Notes on a Minibinder for a Katanobacteria Receiver Domain

The target is a response regulator receiver protein from Katanobacteria, and the binder is a minibinder of 68 residues.

Target sequence: MTKKCILIIEDEPDILMLYKEFLAGAGFDVTTATNGEEGLTKIQEKKYDLILMDVMMPKVDGLGVLQTLKDAGKKIPTIVMLSNLSHDEAVKEALALGAKDYVIKSEVNPDQLLEKIKKYLD
Starting binder sequence: MKSLEEQVKELIKKERAKGDVVRALSYAMILMAIRAGVELTLEEVKAKVEEDVKMYEKKMREKRRENQ

Computed backbone of the complex, before any changes:
């Protein structure tokens, strides 16, 4: 593998493309999904080194993705939540369902985001 | 008069069109803070973005030295 592979699951297209462009420019191989259902399909099709996932998404939300993976009984991939939703119950539930971290979008800048991502890729 | 959110969205598009992905992303991440209720003037947003870009560029220069 020439590059680490990241899946980004985010329902706002303009924001999703900025994350993709930023991480691709930083040297990562980036795949995108616009909702949890598409995200689950891509997780089943390929192994990603890291998955960045929003909580609030149409159809299947981020907690729904985590629950589905847990119910399937397979090893949970490395998933970091990337969301504006910051209340304690959402954070606790995501971590209990197997997310490795929970990053609040409004509290990080691009440098801090990149540092967080690199932590989980190695 | 356009809202702060609308003005920041326009700046995101402008910087992305220039190919300045880091600056565009810094604006987009600050937009998330604005949506969460943080009160900022446009001048404060631009200053924060310039700081974010400066810190990112400094970090990238430091990594290049470490790899040489």
């Amino acid at each position: 593998m020439t590059k680490k592979c990241i899946l980004i699951i985010e329902d706002e297209p303009d924001i999703l493309m900025l994350y993709k462009e930023f991480l691709a420019g930083a040297g990562f191989d980036v795949t995108t999904a616009t909702n949890g259902e598409e995200g689950l399909t891509k997780i089943q099709e390929k192994k990603y080194d890291l998955i960045l996932m929003d909580v609030m998404m149409p159809k299947v939300d981020g907690l729904g993705v985590l629950q589905t993976l847990k119910d399937a009984g397979k090893k949970i991939p490395t998933i970091v939540m990337l969301s504006n939703l910051s209340h304690d119950e959402a954070v606790k539930e995501a971590l209990a369902l197997g997310a490795k971290d929970y990053v609040i979008k409004s509290e990080v800048n691009p440098d801090q985001l990149l540092e967080k991502i690199k932590k989980y890729l190695d | 008069m356009k809202s702060l959110e609308e003005q920041v969205k326009e700046l995101i598009k402008k910087e992305r069109a220039k190919g300045d992905v880091v600056r565009a992303l810094s604006y987009a991440m600050i937009l998330m803070a604005i949506r969460a209720g943080v009160e900022l003037t446009l001048e404060e947003v631009k200053a924060k973005v310039e700081e974010d870009v400066k810190m990112y560029e400094k970090k990238m220069r430091e990594k290049r030295r470490e790899n040489q």

Every structure and every binding effect in these notes was computed, and none was measured.

The first candidate carried R16K + S26T + M29R + K59R. Comment attached to the set: it seemed to hurt predicted binding badly, so the starting design remained the baseline. In that baseline, Arg16 on helix 1 packed on the target's Leu18 and paired with its Glu21. On helix 2, Ser26 touched the target's Pro110, and Met29 packed on Val108, Asn109, Pro110 and Leu113. Lys59 on helix 3 paired with the target's Asp111 and Glu115. The candidate's modelled pose was not dependable, so its new contacts cannot be read. M29R probably put a charge where a greasy side chain had packed, but the four mutations were not separated.

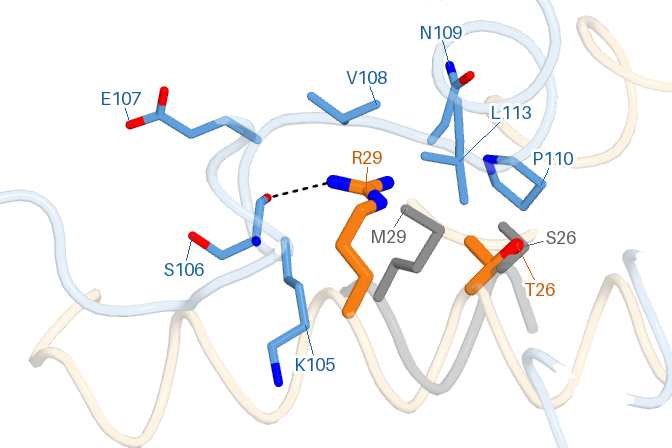
M29R and S26T near the target's Ser106, Val108, Asn109 and Pro110, with the old side chains gray, the new ones orange and the target's residues blue. These views use one predicted model apiece and draw its polar contacts as dashes; a bond that most other predictions lack is treated as absent in the text.

Next came R16G + V21D + V22L. The complex between the target and this variant was predicted to bind far less tightly than the baseline, which was kept. Val21 and Val22, on helix 2, had both packed on the target's Phe22, and Val21 also touched its Glu21. Again the model gave no reliable placement. Two mutations were plausibly unfavorable: R16G removed the positive partner of the target's Glu21, and V21D brought a negative charge towards that same residue. Their separate shares are unknown.

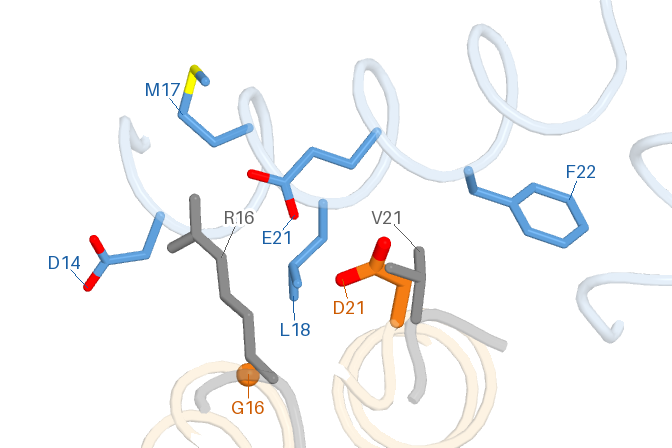
V21D and R16G beside the target's Leu18, Glu21 and Phe22.

Summary line: M32F + K58V + K59V and predicted binding to the target. Direction: upward, and the set became the new baseline. Residue 32, on helix 2, kept its backbone hydrogen bond to the target's Asn84 and its packing on Lys105 and Ser106. As Phe it also reached the target's Ile15, a greasy neighbor that plausibly suits an aromatic ring. On helix 3, Val59 still packed on the target's Asp111 but gave up the charge pairs of Lys59, while the binder's Lys63 picked up a salt bridge with Glu115. Residue 58 had no steady contact before or after. Which mutation mattered most is not known.

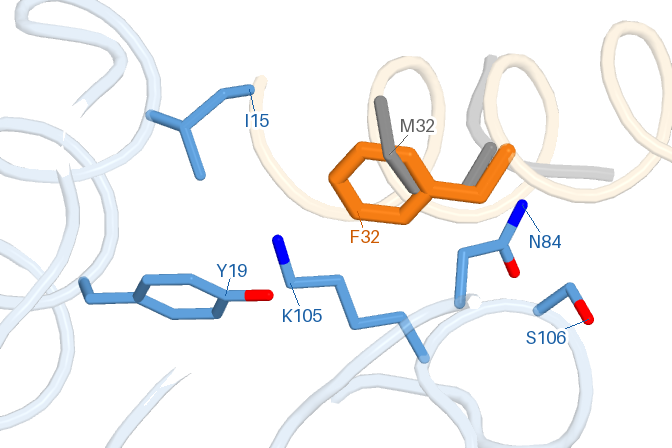
M32F near the target's Ile15, Asn84, Lys105 and Ser106.

The V21Y + A24W + A36T variant showed much reduced predicted binding to the target, and the baseline stayed. All three positions are on helix 2. Val21 had packed on the target's Glu21 and Phe22, Ala24 on its Leu18, and Ala36 had only a marginal contact with Asn84. No trustworthy pose was obtained for the variant. Each mutation enlarged a side chain, two of them greatly, so crowding is a reasonable suspicion, though not one the model can confirm.

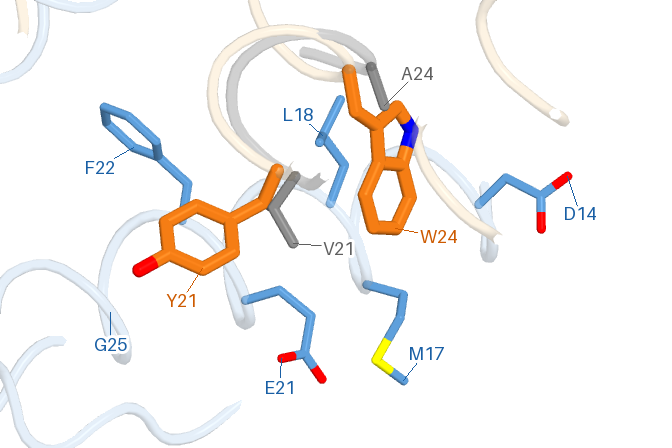
V21Y and A24W around the target's Leu18, Glu21 and Phe22.

Comment attached to I30A: it seemed to help predicted binding, and it was carried forward into the baseline. Residue 30 is on helix 2 and had no steady contact with the target either as Ile or as Ala. Two contacts appeared elsewhere: the binder's Arg16 now packed on the target's Glu21 as well as pairing with it, and Met60 packed on Leu114. The contacts do not show how a change at residue 30 would bring these about.

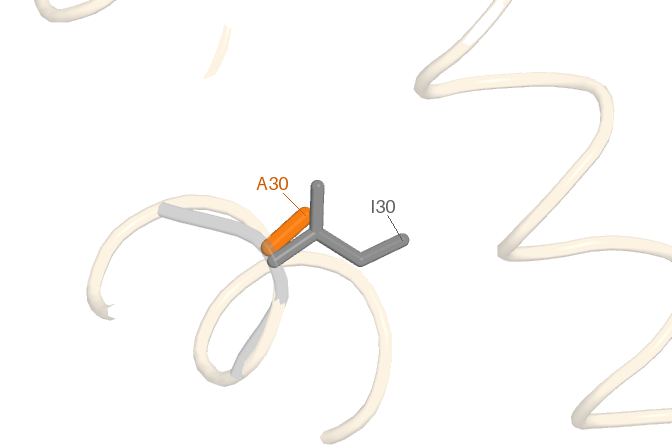
I30A on helix 2 of the binder, with no target residue close enough to be drawn.

The following candidate was V22I + A28L + Y56E + V59F. The complex between the target and this variant was predicted to bind far less tightly than the baseline, which was retained. On helix 2, Ile22 kept the target's Phe22 but lost Pro110, while Leu28 gained firm packing on Ile15 and Leu18. On helix 3, Phe59 added Leu114 and Glu115 to its contact with Asp111. Tyr56 had packed on the target's Phe22, Pro110, Asp111 and Leu114. Glu56 lost Phe22 and Leu114, and although its side chain hydrogen-bonded to the backbone of Asp111, its negative charge sat near that residue's own. That repulsion may have contributed, but so may the other mutations.

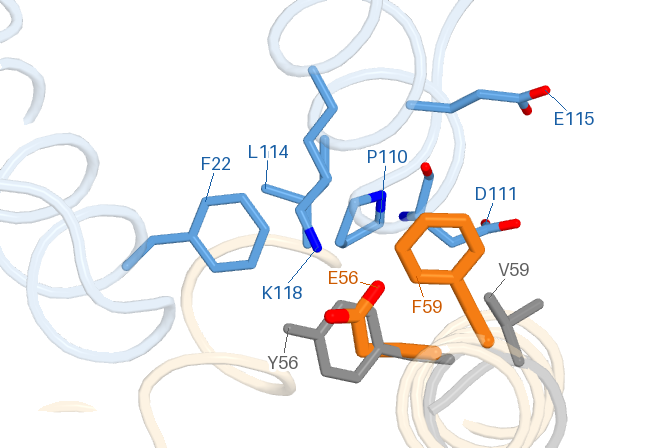
Y56E and V59F facing the target's Phe22, Pro110, Asp111 and Leu114.

Summary line: R16Y + L25V + F32Y + Y56D and predicted binding to the target. Direction: downward, by a wide margin, with no change of baseline. Tyr16 kept its packing on the target's Leu18 and Glu21 but had a hydrogen bond to Glu21 in place of the salt bridge. Val25, on helix 2, lost the target's Tyr19 and Pro110. Tyr32 kept the contacts of Phe32 and added a hydrogen bond to Lys105. Asp56 was left with only faint contact with Phe22 and Asp111. The smaller side chains at 25 and 56 gave up much packing, a likely part of the loss.

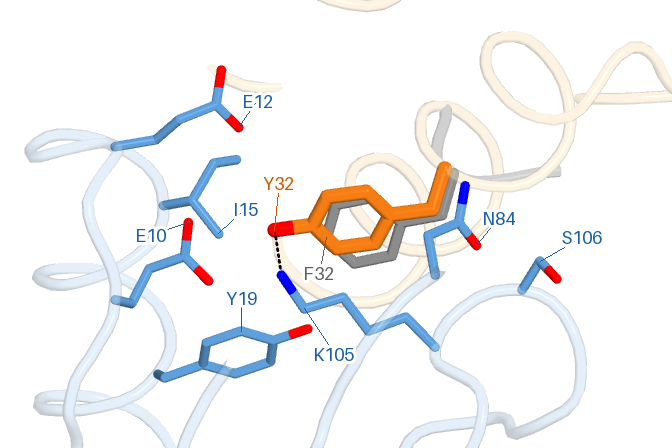
F32Y near the target's Ile15, Asn84, Lys105 and Ser106.

The V22K variant showed reduced predicted binding to the target, and the baseline was unchanged. This was a single mutation, so the effect belongs to it. Lys22 still packed on the target's Phe22 and Pro110, and it gained a salt bridge with Asp111. Even so, contacts made by the binder's Arg16, Leu25 and Asp52 were lost. A charged side chain is probably a poor fit against greasy Phe22 and Pro110, even with a partner for its charge.

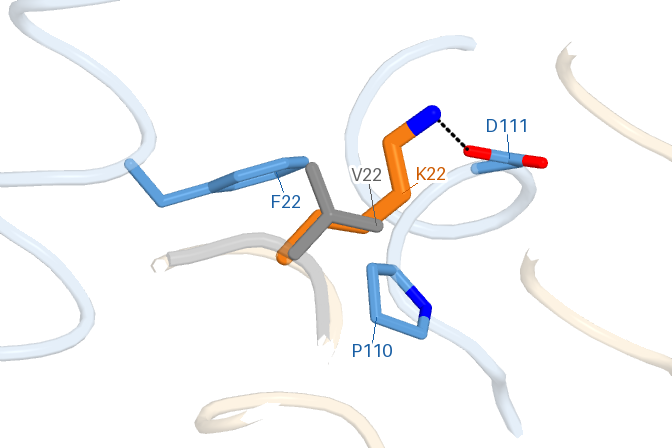
V22K beside the target's Phe22, Pro110 and Asp111.

Comment attached to R16N + A24M + R35K + V59T: it seemed to hurt predicted binding severely, and the baseline stood. Asn16 had no steady contact, so the packing on the target's Leu18 and the salt bridge with Glu21 both went. On helix 2, Met24 still packed on Leu18, but Lys35 lost the salt bridge that Arg35 had made with the target's Glu12. Thr59 kept Asp111 and added a hydrogen bond to it. Losing two charge pairs may explain much of the drop, though the mutations were not tested apart.

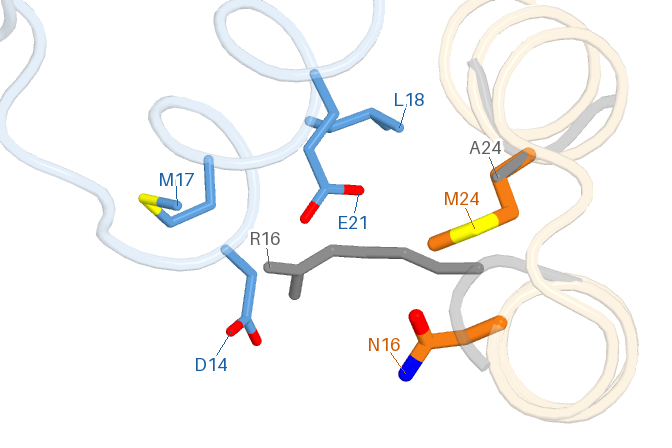
R16N and A24M near the target's Asp14, Met17, Leu18 and Glu21.

The candidate after that was R16W alone. The complex between the target and this variant was predicted to bind less tightly than the baseline, which was kept. Trp16 touched more of the target than Arg16 had, packing on Asp14, Met17, Leu18 and Glu21, with a hydrogen bond to Glu21. What it lacked was the positive charge. The likely lesson is that extra contact did not make up for the lost salt bridge.

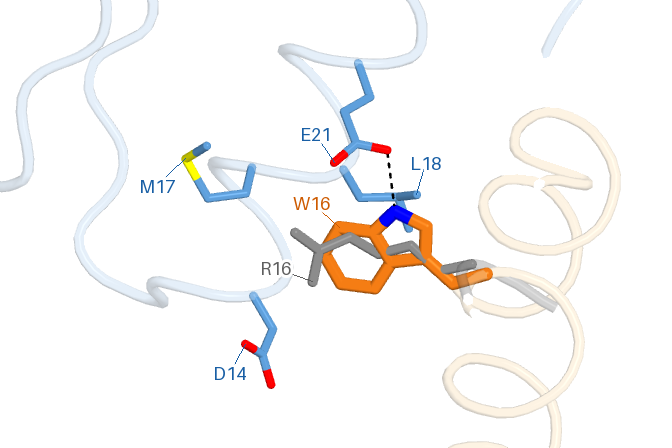
R16W against the target's Asp14, Met17, Leu18 and Glu21.

Summary line: K63I and predicted binding to the target. Direction: none, so the baseline was not replaced. Lys63, on helix 3, had sat near the target's Lys118, two positive charges close together. Ile63 removed that repulsion and packed on Lys118 instead, but the binder's Met60 lost its contact with Leu114. The gain and the loss may have roughly cancelled.

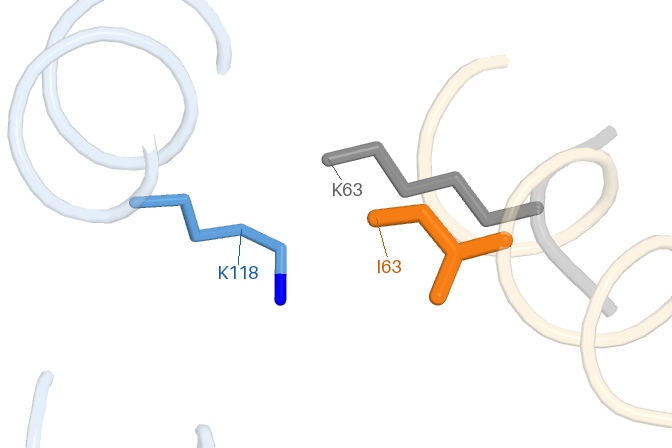
K63I next to the target's Lys118.

The F32Q + R35K + D52N variant showed strongly reduced predicted binding to the target, and the baseline held. Gln32 kept the backbone hydrogen bond to the target's Asn84 and gained hydrogen bonds to Tyr19 and Lys105, but lost packing on Ser106. Lys35 again made no steady contact with Glu12. Asn52, on helix 3, packed on Asn109 and Pro110 just as Asp52 had. The lost salt bridge and the polar side chain at 32 are both suspects.

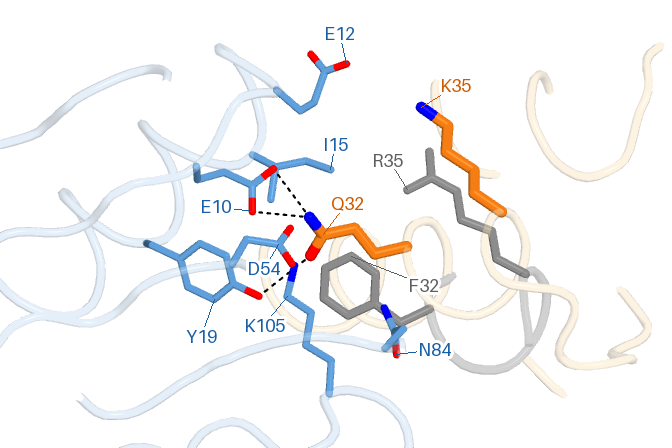
F32Q and R35K near the target's Glu12, Tyr19, Asn84 and Lys105.

Comment attached to I12V + F32M + K63I: it seemed to hurt predicted binding, and the baseline remained. Residue 12, on helix 1, grazed the target's Leu18 before and after. Met32 kept its packing on Ile15, Lys105 and Ser106 and touched Asn84, but lost the backbone hydrogen bond there. Ile63 packed on Leu114 and Lys118. The binder's Arg35 lost its salt bridge with Glu12, while Lys48 and Asp52 gained hydrogen bonds to Asn109. K63I alone had been neutral, so the drop more likely came from the other two mutations or from the combination.

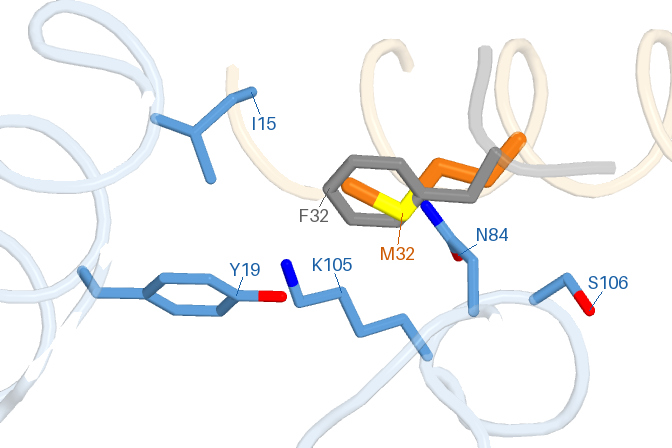
F32M near the target's Ile15, Asn84, Lys105 and Ser106.

Then came V21I + M29V + K46L + K63I. The complex between the target and this variant was predicted to bind more tightly than the baseline, and it became the new one. Ile21 kept Val21's packing on the target's Glu21 and Phe22. Val29 gave up Asn109, Pro110 and Leu113, held Val108 and gained Ser106. Residue 46, on helix 3, had no steady contact either way, and Ile63 packed on Leu114 and Lys118. The binder's Lys48 and Asp52 gained hydrogen bonds to Asn109, which may have helped. The credit cannot be divided among the four.

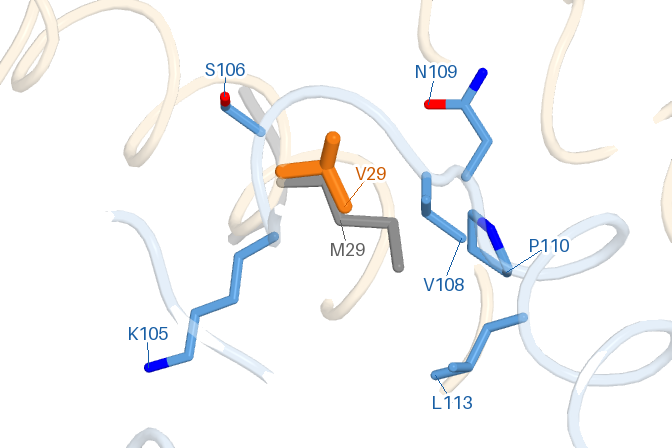
M29V near the target's Ser106, Val108, Asn109 and Pro110.

Summary line: F32L and predicted binding to the target. Direction: none, and the baseline was left as it was. Leu32 kept the backbone hydrogen bond to Asn84 and the packing on Lys105 and Ser106, but lost Ile15. Leu is greasy like Phe, which may be why the smaller side chain was tolerated.

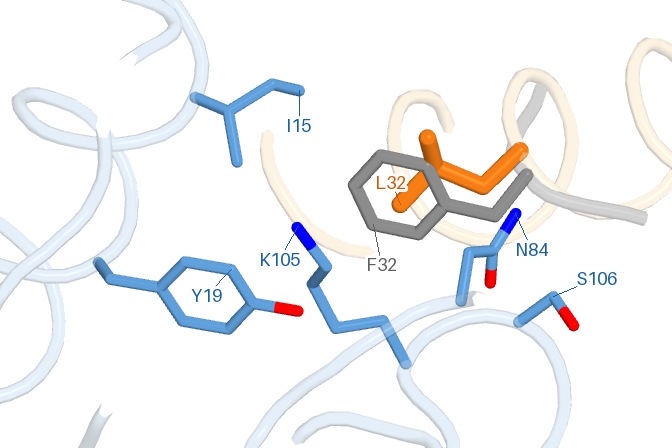
F32L near the target's Ile15, Asn84, Lys105 and Ser106.

The L25E variant showed greatly reduced predicted binding to the target, so the baseline stayed. Leu25 had packed on the target's Leu18, Tyr19, Phe22 and Pro110. The variant's own pose was unreliable, but this was a single mutation, and a negative charge among such largely greasy neighbors is a likely cause.

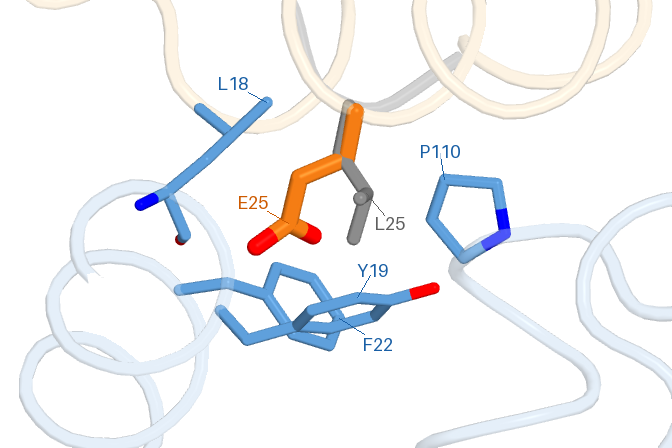
L25E, laid onto the earlier design's pose, among the target's Leu18, Tyr19, Phe22 and Pro110.

The best design overall was therefore the one that arrived with V21I + M29V + K46L + K63I, on top of M32F + K58V + K59V and I30A. It was predicted to bind far better than the starting design.

Final binder sequence: MKSLEEQVKELIKKERAKGDIVRALSYAVALFAIRAGVELTLEEVLAKVEEDVKMYEVVMREIRRENQ

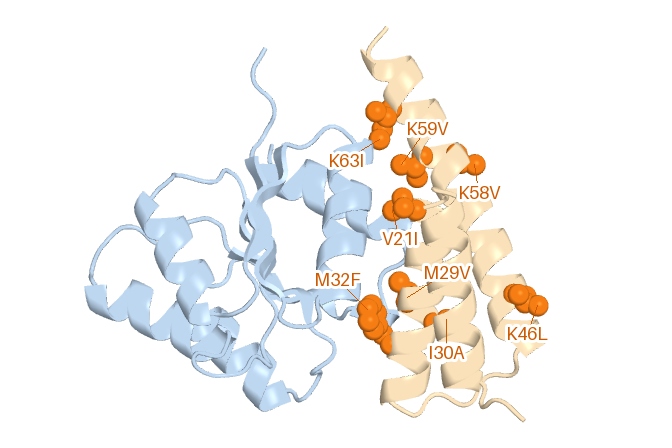
The whole final complex, with the target pale blue, the binder pale orange and the side chains that differ from the start shown as orange spheres.

What does this target want from a binder? The predictions favor a greasy strip on helix 2 set against the target's Leu18, Tyr19, Phe22 and Pro110. Leu25 is its clearest member, since Glu there was very costly by itself. Position 22 favors Val, and Lys alone was worse despite its new salt bridge. Position 21 accepted Ile within an improved set, while Asp and Tyr appeared only in failing ones. Position 32 favors a greasy side chain: Phe and Leu came out level, and the sets with Tyr, Gln or Met fell.

Charge matters at the edges. Arg16 faces the target's Glu21, and no replacement tried there did better, including Trp on its own. Arg35 faces Glu12, and both sets with Lys there lost the salt bridge and fell far, though other mutations were present. On helix 3, the predictions favor keeping Tyr56, as Glu and Asp both came in failing sets. Val59 and Asp52 also belong to the best design, with less certain individual roles. Position 63 is forgiving, with Lys and Ile about equal when compared directly. The things to avoid are charges in the greasy strip, negative charges near the target's Glu21 and Asp111, and trading Arg16's salt bridge for mere bulk.